The target is a dinitrogenase iron-molybdenum cofactor biosynthesis domain-containing protein from Bacteroidales.

Target sequence: MYRIAIASSNGENVDLHFAQAASFLIYEITKDGVDFIDDRPVVLPEKEHVHNEENMDAVIELLNDCVAVFVLKIGMRSSRQLYARGLKSFEVSYPLHHIFRTLVDNLQRGKIKVL

Starting nanobody, numbered sequentially along the chain: QVQLQESGGGLVQAGGSLRLSCAASGGTSSIYAMGWFRQAPGKEREFVAASNYEILVRYYADSVRGRFTISRDNAKNTVYLEMNSLKPEDTAVYYCAANRGSPFGIMGPESIDFWGQGTQVTVSS

Folding the sequences together gives this model.
Amino acid sequence: MYRIAIASSNGENVDLHFAQAASFLIYEITKDGVDFIDDRPVVLPEKEHVHNEENMDAVIELLNDCVAVFVLKIGMRSSRQLYARGLKSFEVSYPLHHIFRTLVDNLQRGKIKVL
Amino acid sequence: QVQLQESGGGLVQAGGSLRLSCAASGGTSSIYAMGWFRQAPGKEREFVAASNYEILVRYYADSVRGRFTISRDNAKNTVYLEMNSLKPEDTAVYYCAANRGSPFGIMGPESIDFWGQGTQVTVSS
């Protein structure tokens, strides 16, 4: 089993850019399905708008139990910084249900890769 | 009209286990998510656990995570709540709940389209 982070405003679609996601939804992928873990806010003590590229160490620490993050868009520099710290990023625009079905099916067939 | 029928409640000692069942009937193709709420005396009805109809994504209240498991028998159109390591604080009437909307919305009682009549669970110390 493994955990993933998703940039979603509604729990139905990946609809947020990495840079502007104020929180990440955390899910655990198992052979039996998916468990919702929590909604993890990115803490920005003095600002109300989010600039996750400026807070990469904080974001990486926030997601330190995850193997992947799913976002609508992410910049190449940010994607490389996440990858260097063991966090793969995926740009997707389809529903969370489709992501979950794919990941659970892959795990059931013995494929350990996220995608 | 969708109807939800709970069963499996009862009296159990602390540390014990119970399995609740909820059978859905009457137009169940419109149900997107099913779950469980509970209400202790003098308290508001609170979320316990939920899943989408295919049992692909599961949601648990923090107070029951690791002790309770939601599951389904597709052939019987029935969802289950396996309750292990029960505590006196788990004493409540347990309600089956279903909605036609998003599974994320089932965690709030205002988003519930169908309720069961409830089954009493009593955990003695």

All structures and binding outcomes here are computed predictions, not experimental measurements.

The first variant is L56F/Y59P, in CDR2. L56 shares a backbone hydrogen bond with target V34 and rests on target F100, while Y59 lies against target F36. Against the target, this form is predicted to perform far worse than the starting design, which remains the working design. No reliable pose emerges. Proline removes an aromatic ring and constrains the backbone, which may disturb the neighboring contacts.

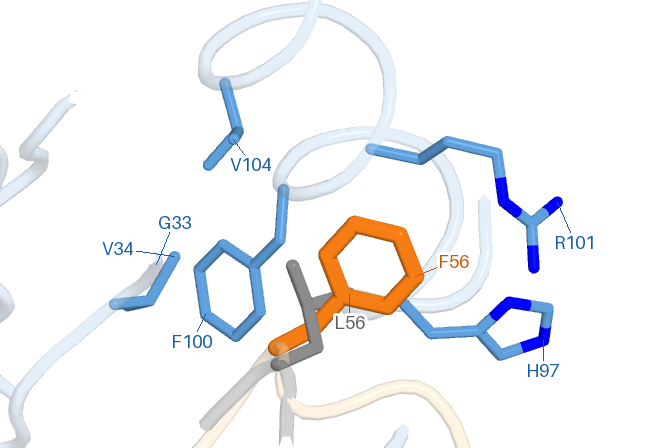
L56F near target V34, H97, F100 and R101, with the old side chain gray, the new one orange and target residues blue. Here and below, any dashes link polar atoms that lie close in one sampled model; the text goes by what most predictions agree on, which may be fewer bonds.

Next comes R58Y/F104P. R58 forms a salt bridge with target D35, hydrogen bonds to the backbone of D32, and pairs its own backbone with V34 and F36. In CDR3, F104 contacts target G11 and F36. Predicted recognition is far poorer, and the variant is dropped. The complex cannot be placed with confidence, plausibly because a charge pair and a hydrophobic contact vanish together.

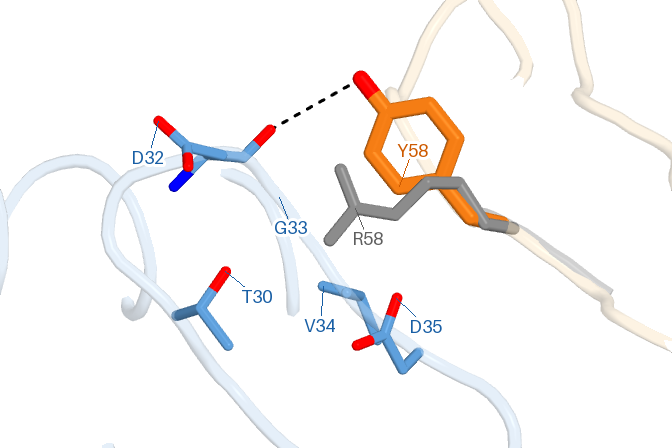
R58Y beside target T30 and D32 through D35.

In I55L/G108K, the original I55 only grazes target D32, and G108 has no lasting contact. The modelled interface binds better, and this becomes the working design. L55 packs against target H97, while K108 stays clear. Binder P103 gains contact with target E12 and F104 with L25, as S102 loses its hydrogen bond to E12. Leucine's shape may seat the loops better, although the substitutions are not tested separately.

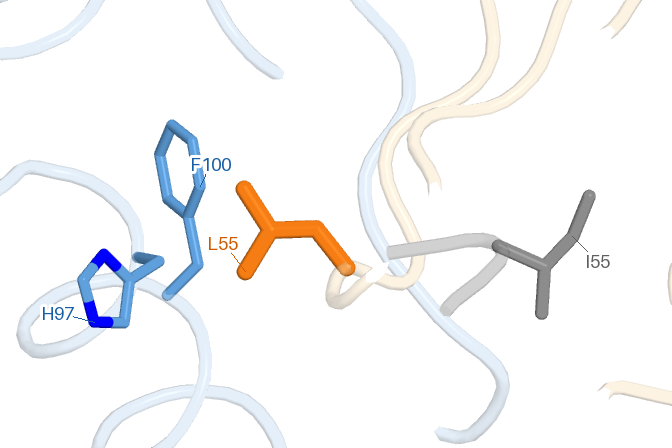
I55L near target H97 and F100, with the old binder laid onto the new pose.

Y32R/E54V changes a CDR1 tyrosine that brushes target E12 and a CDR2 glutamate that now scarcely reaches target R101. The pair leaves the nanobody a stronger predicted binder, and both are kept. R32 forms a salt bridge with E12, V54 skims target H97, and V57 gains target F36, though L55 slips off H97. The new charge pair may contribute, but so may removing the glutamate.

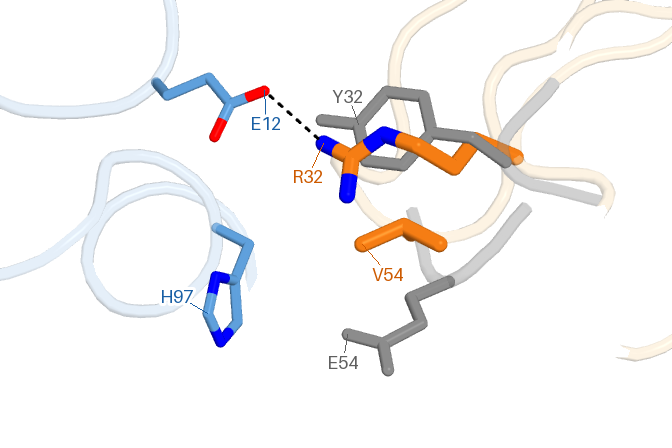
Y32R and E54V with target E12 and H97.

L55H/V57M replaces a leucine now only lightly touching the target and a valine nestled among target Y27, V34, F36 and F100. The modelled complex appears far less stable than the working design, which stands. H55 finds no steady partner, and M57 keeps Y27 and F100 but loses V34 and F36. This hydrophobic patch probably suits a compact side chain better than a long, flexible one.

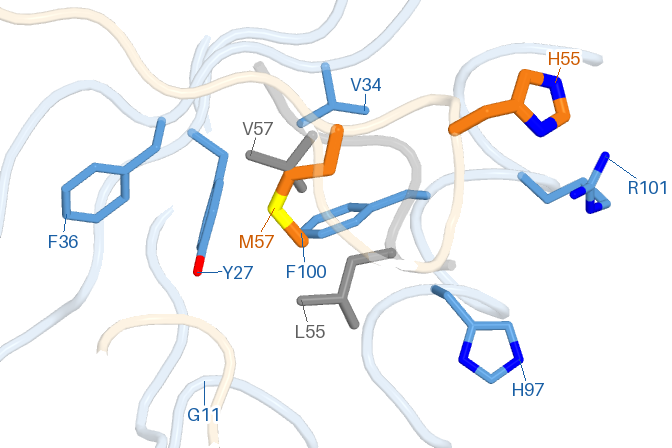
V57M and L55H among target Y27, V34, F36, H97 and F100.

V57F/Y59M alters the same valine, along with the tyrosine on target F36. This form is predicted to perform worse and is set aside. Both new residues keep the old partners, but binder L56 loses target R101, R58 loses a hydrogen bond to T30, and F104 loses G11. The bulkier F57 may displace its neighbors, or methionine may be a poor substitute for the ring at 59.

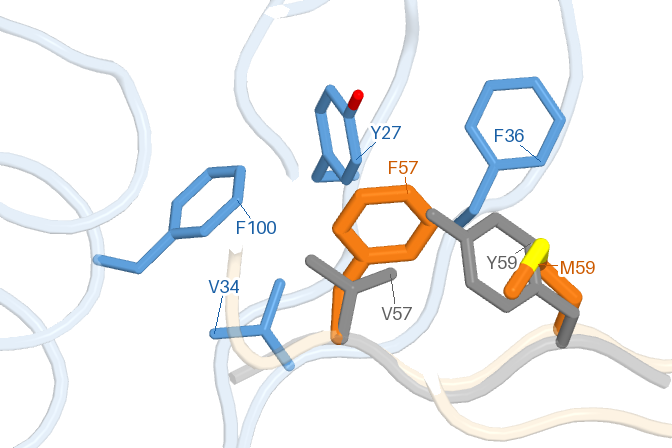
V57F and Y59M against target Y27, V34, F36 and F100.

In V54A/L56I, the outgoing valine skims target H97 and the leucine leans on target R101. Computed recognition is poorer, so neither is kept. A54 loses touch with the target, while I56 contacts target R101 and V104 and hydrogen bonds to the V34 backbone. Despite those gains, binder V57 comes off target F36, which may matter more.

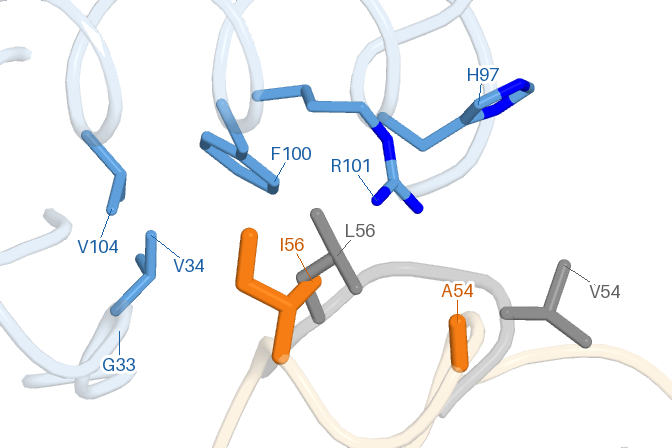
L56I and V54A near target V34, H97, R101 and V104.

R58V/Y59A removes the arginine that engages target T30 and D32 through F36, together with the tyrosine on F36. The interface is expected to bind far worse, and the working design stays. No dependable pose is found. These small side chains can supply neither the salt bridge to D35 nor broad cover for F36, a likely cause.

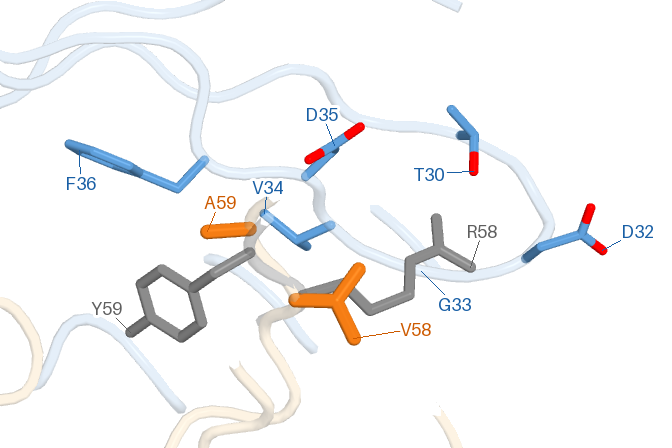
R58V and Y59A beside target T30 and D32 through F36.

R58Y/P103D changes that arginine and the CDR3 proline lying on target G11 and E12. It leaves the nanobody a much weaker predicted binder and is discarded. Y58 preserves the backbone pairing with target V34 and F36 but loses the D35 salt bridge, and D103 puts a negative charge close to E12. Both changes look electrostatically unsuited to these acidic residues.

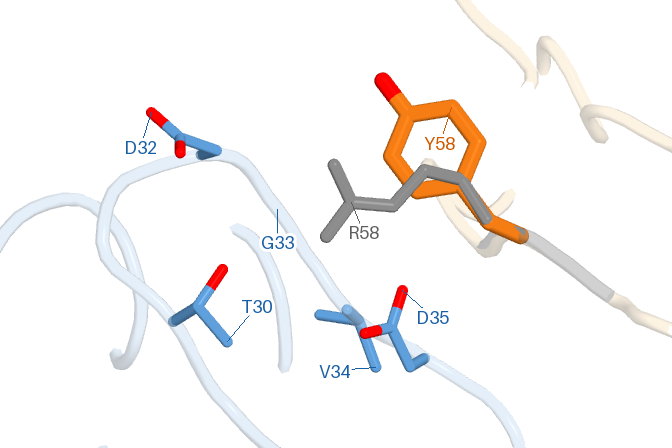
R58Y with target T30, D32, G33, V34 and D35.

S102G/P103A replaces a serine that hardly touches target E12 and the same proline. With this pair, the computed complex appears more stable, and it becomes the working design. G102 remains marginal, while A103 keeps the packing on G11 and E12 and adds a backbone hydrogen bond to E12. Binder L55 also reaches E12, though R58 lets go of T30. Unlike proline, alanine has a backbone NH to donate, and the adjacent glycine may help the loop settle.

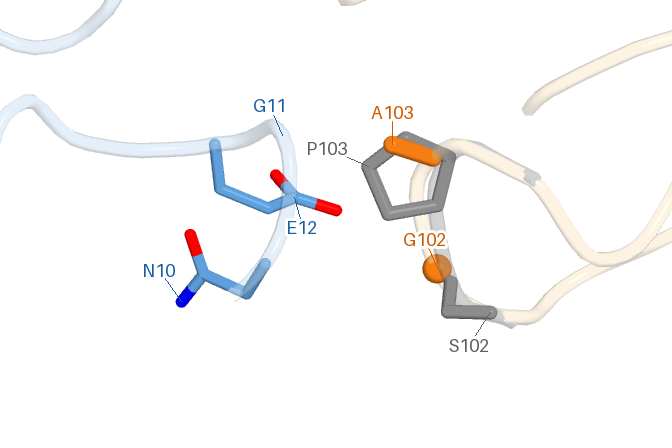
P103A and S102G beside target N10, G11 and E12.

Y59M/A103V changes the tyrosine on target F36 and the new alanine on G11 and E12. This form is predicted to perform worse and is not adopted. M59 makes only glancing contact with F36, and V103 loses both G11 and the hydrogen bond to E12. A branched side chain may be too bulky to let the backbone approach this target loop.

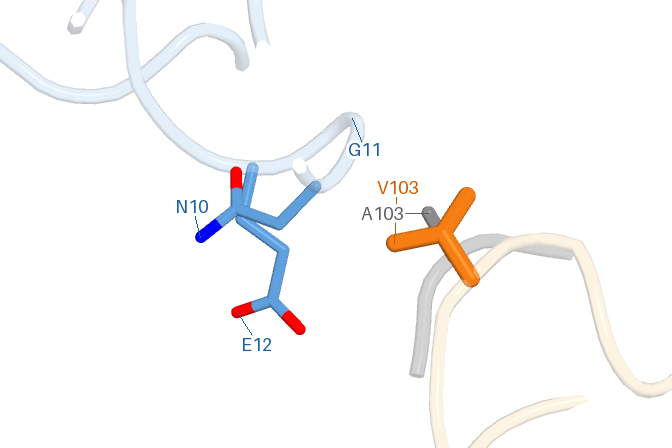
A103V next to target N10, G11 and E12.

In R32G/L55I, both original residues contact target E12, R32 by a salt bridge and L55 by packing. Predicted recognition is far poorer, and the working design is unchanged. G32 makes no steady contact, and I55 sits against target H97 and F100 instead. Losing both contacts with E12 may be costly, but glycine could also loosen CDR1, and isoleucine may fit less well.

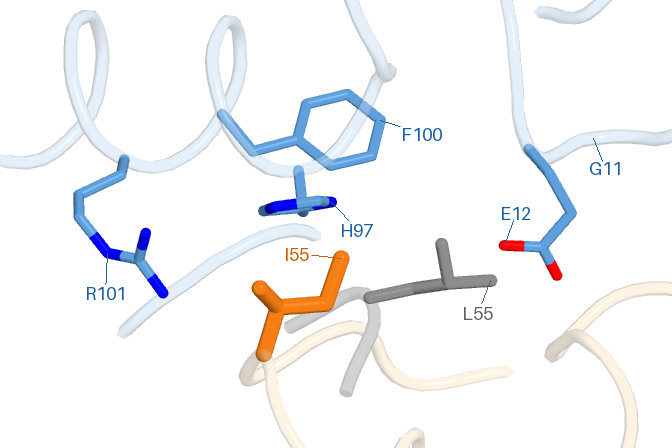
L55I among target G11, E12, H97, F100 and R101.

V54D/F104H replaces the valine near target H97 and the phenylalanine packed on target G11, L25 and F36. The modelled interface binds worse, so the pair is dropped. D54 gains a hydrogen bond to H97 and a salt bridge to R101, and H104 keeps the old partners. However, binder R32 and L55 lose E12, and V57 loses F36. The new polar contacts may pull the binder out of position, or histidine may suit the hydrophobic site poorly.

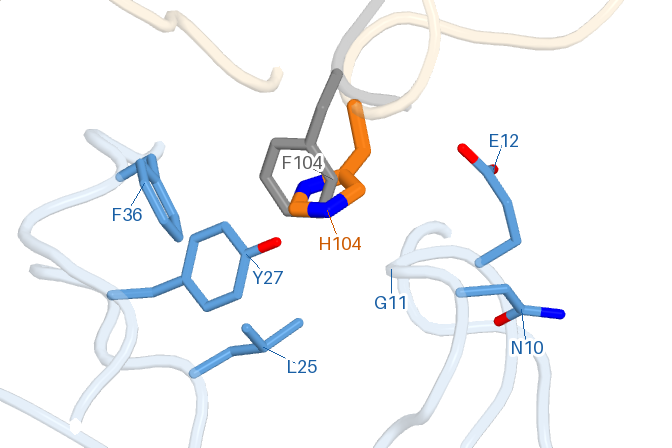
F104H with target N10 through E12, L25, Y27 and F36.

L56M/Y59Q changes the residues resting on target R101 and F36, respectively. It leaves the nanobody a far weaker predicted binder and is not kept. Both contacts persist, yet binder A103 loses G11 and its hydrogen bond to E12. Polar glutamine is probably a poor partner for F36, though the local contacts do not explain the distant loss.

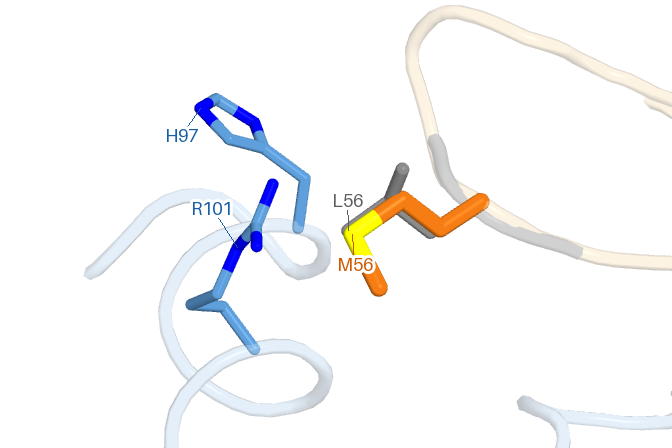
L56M near target H97 and R101.

Y59F/G102N alters the tyrosine on target F36 and the glycine at the fringe of E12. The modelled complex appears about as stable as the working design, which is retained. F59 still packs on F36, and N102 remains peripheral. This suggests that the ring at 59 matters and its hydroxyl is dispensable.

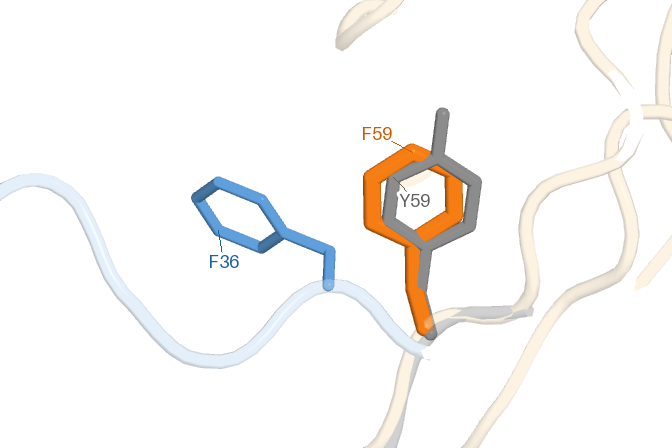
Y59F against target F36.

L56G/R100V removes the leucine on target R101 and a CDR3 arginine with no steady contact. This form is predicted to perform on a par with the working design and does not replace it. G56 only brushes target V34, and V100 stays clear. Neither original side chain seems essential.

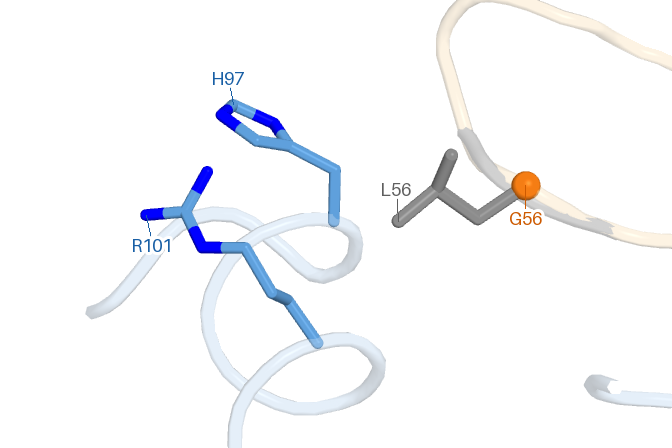
L56G near target H97 and R101.

R32T/L56V replaces the arginine paired with target E12 and the leucine on R101. Predicted recognition is intact, with no gain to carry forward. T32 makes no steady contact, and V56 merely grazes target V34. The salt bridge therefore seems optional, so its loss alone probably does not explain the R32G/L55I result.

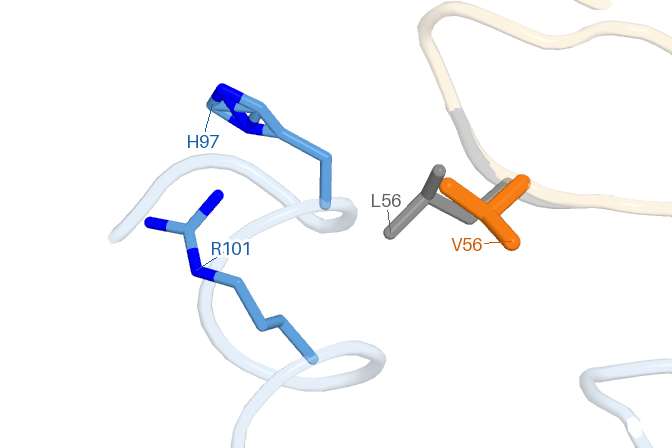
L56V near target H97 and R101.

G102R/F104W enlarges the glycine near target E12 and the phenylalanine on target G11, L25 and F36. The interface is computed to bind far worse, and the variant is dropped. R102 forms no salt bridge, and W104 leaves the hydrophobic site, only skimming target N10. Binder A103 loses G11 and its hydrogen bond to E12, and L55 loses E12. The added bulk probably keeps CDR3 from seating.

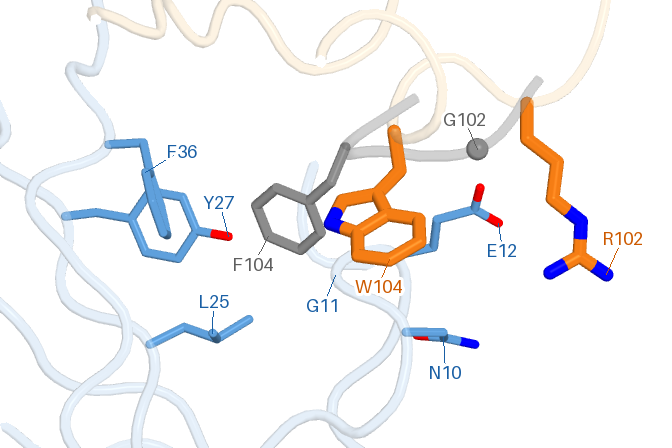
F104W and G102R near target N10 through E12, L25, Y27 and F36.

The best design overall carries Y32R/E54V/I55L/S102G/P103A/G108K. It has a confidently modelled interface and is predicted to bind far better than the starting nanobody.

Final sequence: QVQLQESGGGLVQAGGSLRLSCAASGGTSSIRAMGWFRQAPGKEREFVAASNYVLLVRYYADSVRGRFTISRDNAKNTVYLEMNSLKPEDTAVYYCAANRGGAFGIMKPESIDFWGQGTQVTVSS

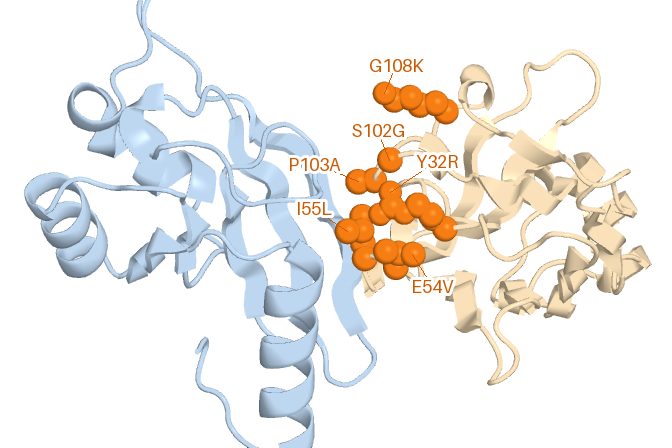
The whole final complex, with the target pale blue, the binder pale orange and side chains that differ from the start as orange spheres.

Although substitutions were always paired, the predictions favor a consistent core. In CDR2, a compact hydrophobic V57 fits target Y27, V34, F36 and F100. R58 pairs its backbone with the target strand at V34 and F36 and its charge with D35. An aromatic ring at 59, tyrosine or phenylalanine, covers F36, whose backbone also hydrogen bonds to framework R65. In CDR3, the predictions favor a small residue at 103 whose backbone can bond to target E12, and phenylalanine at 104 against G11, L25 and F36.

At the edges, the better-scoring designs have valine at binder position 54 and leucine at 55, while 32, 56, 100 and 102 tolerate some change. The predictions argue against larger side chains at 57, 103 or 104, a polar residue at 104, giving up R58 or the ring at 59, and placing negative charge beside target E12.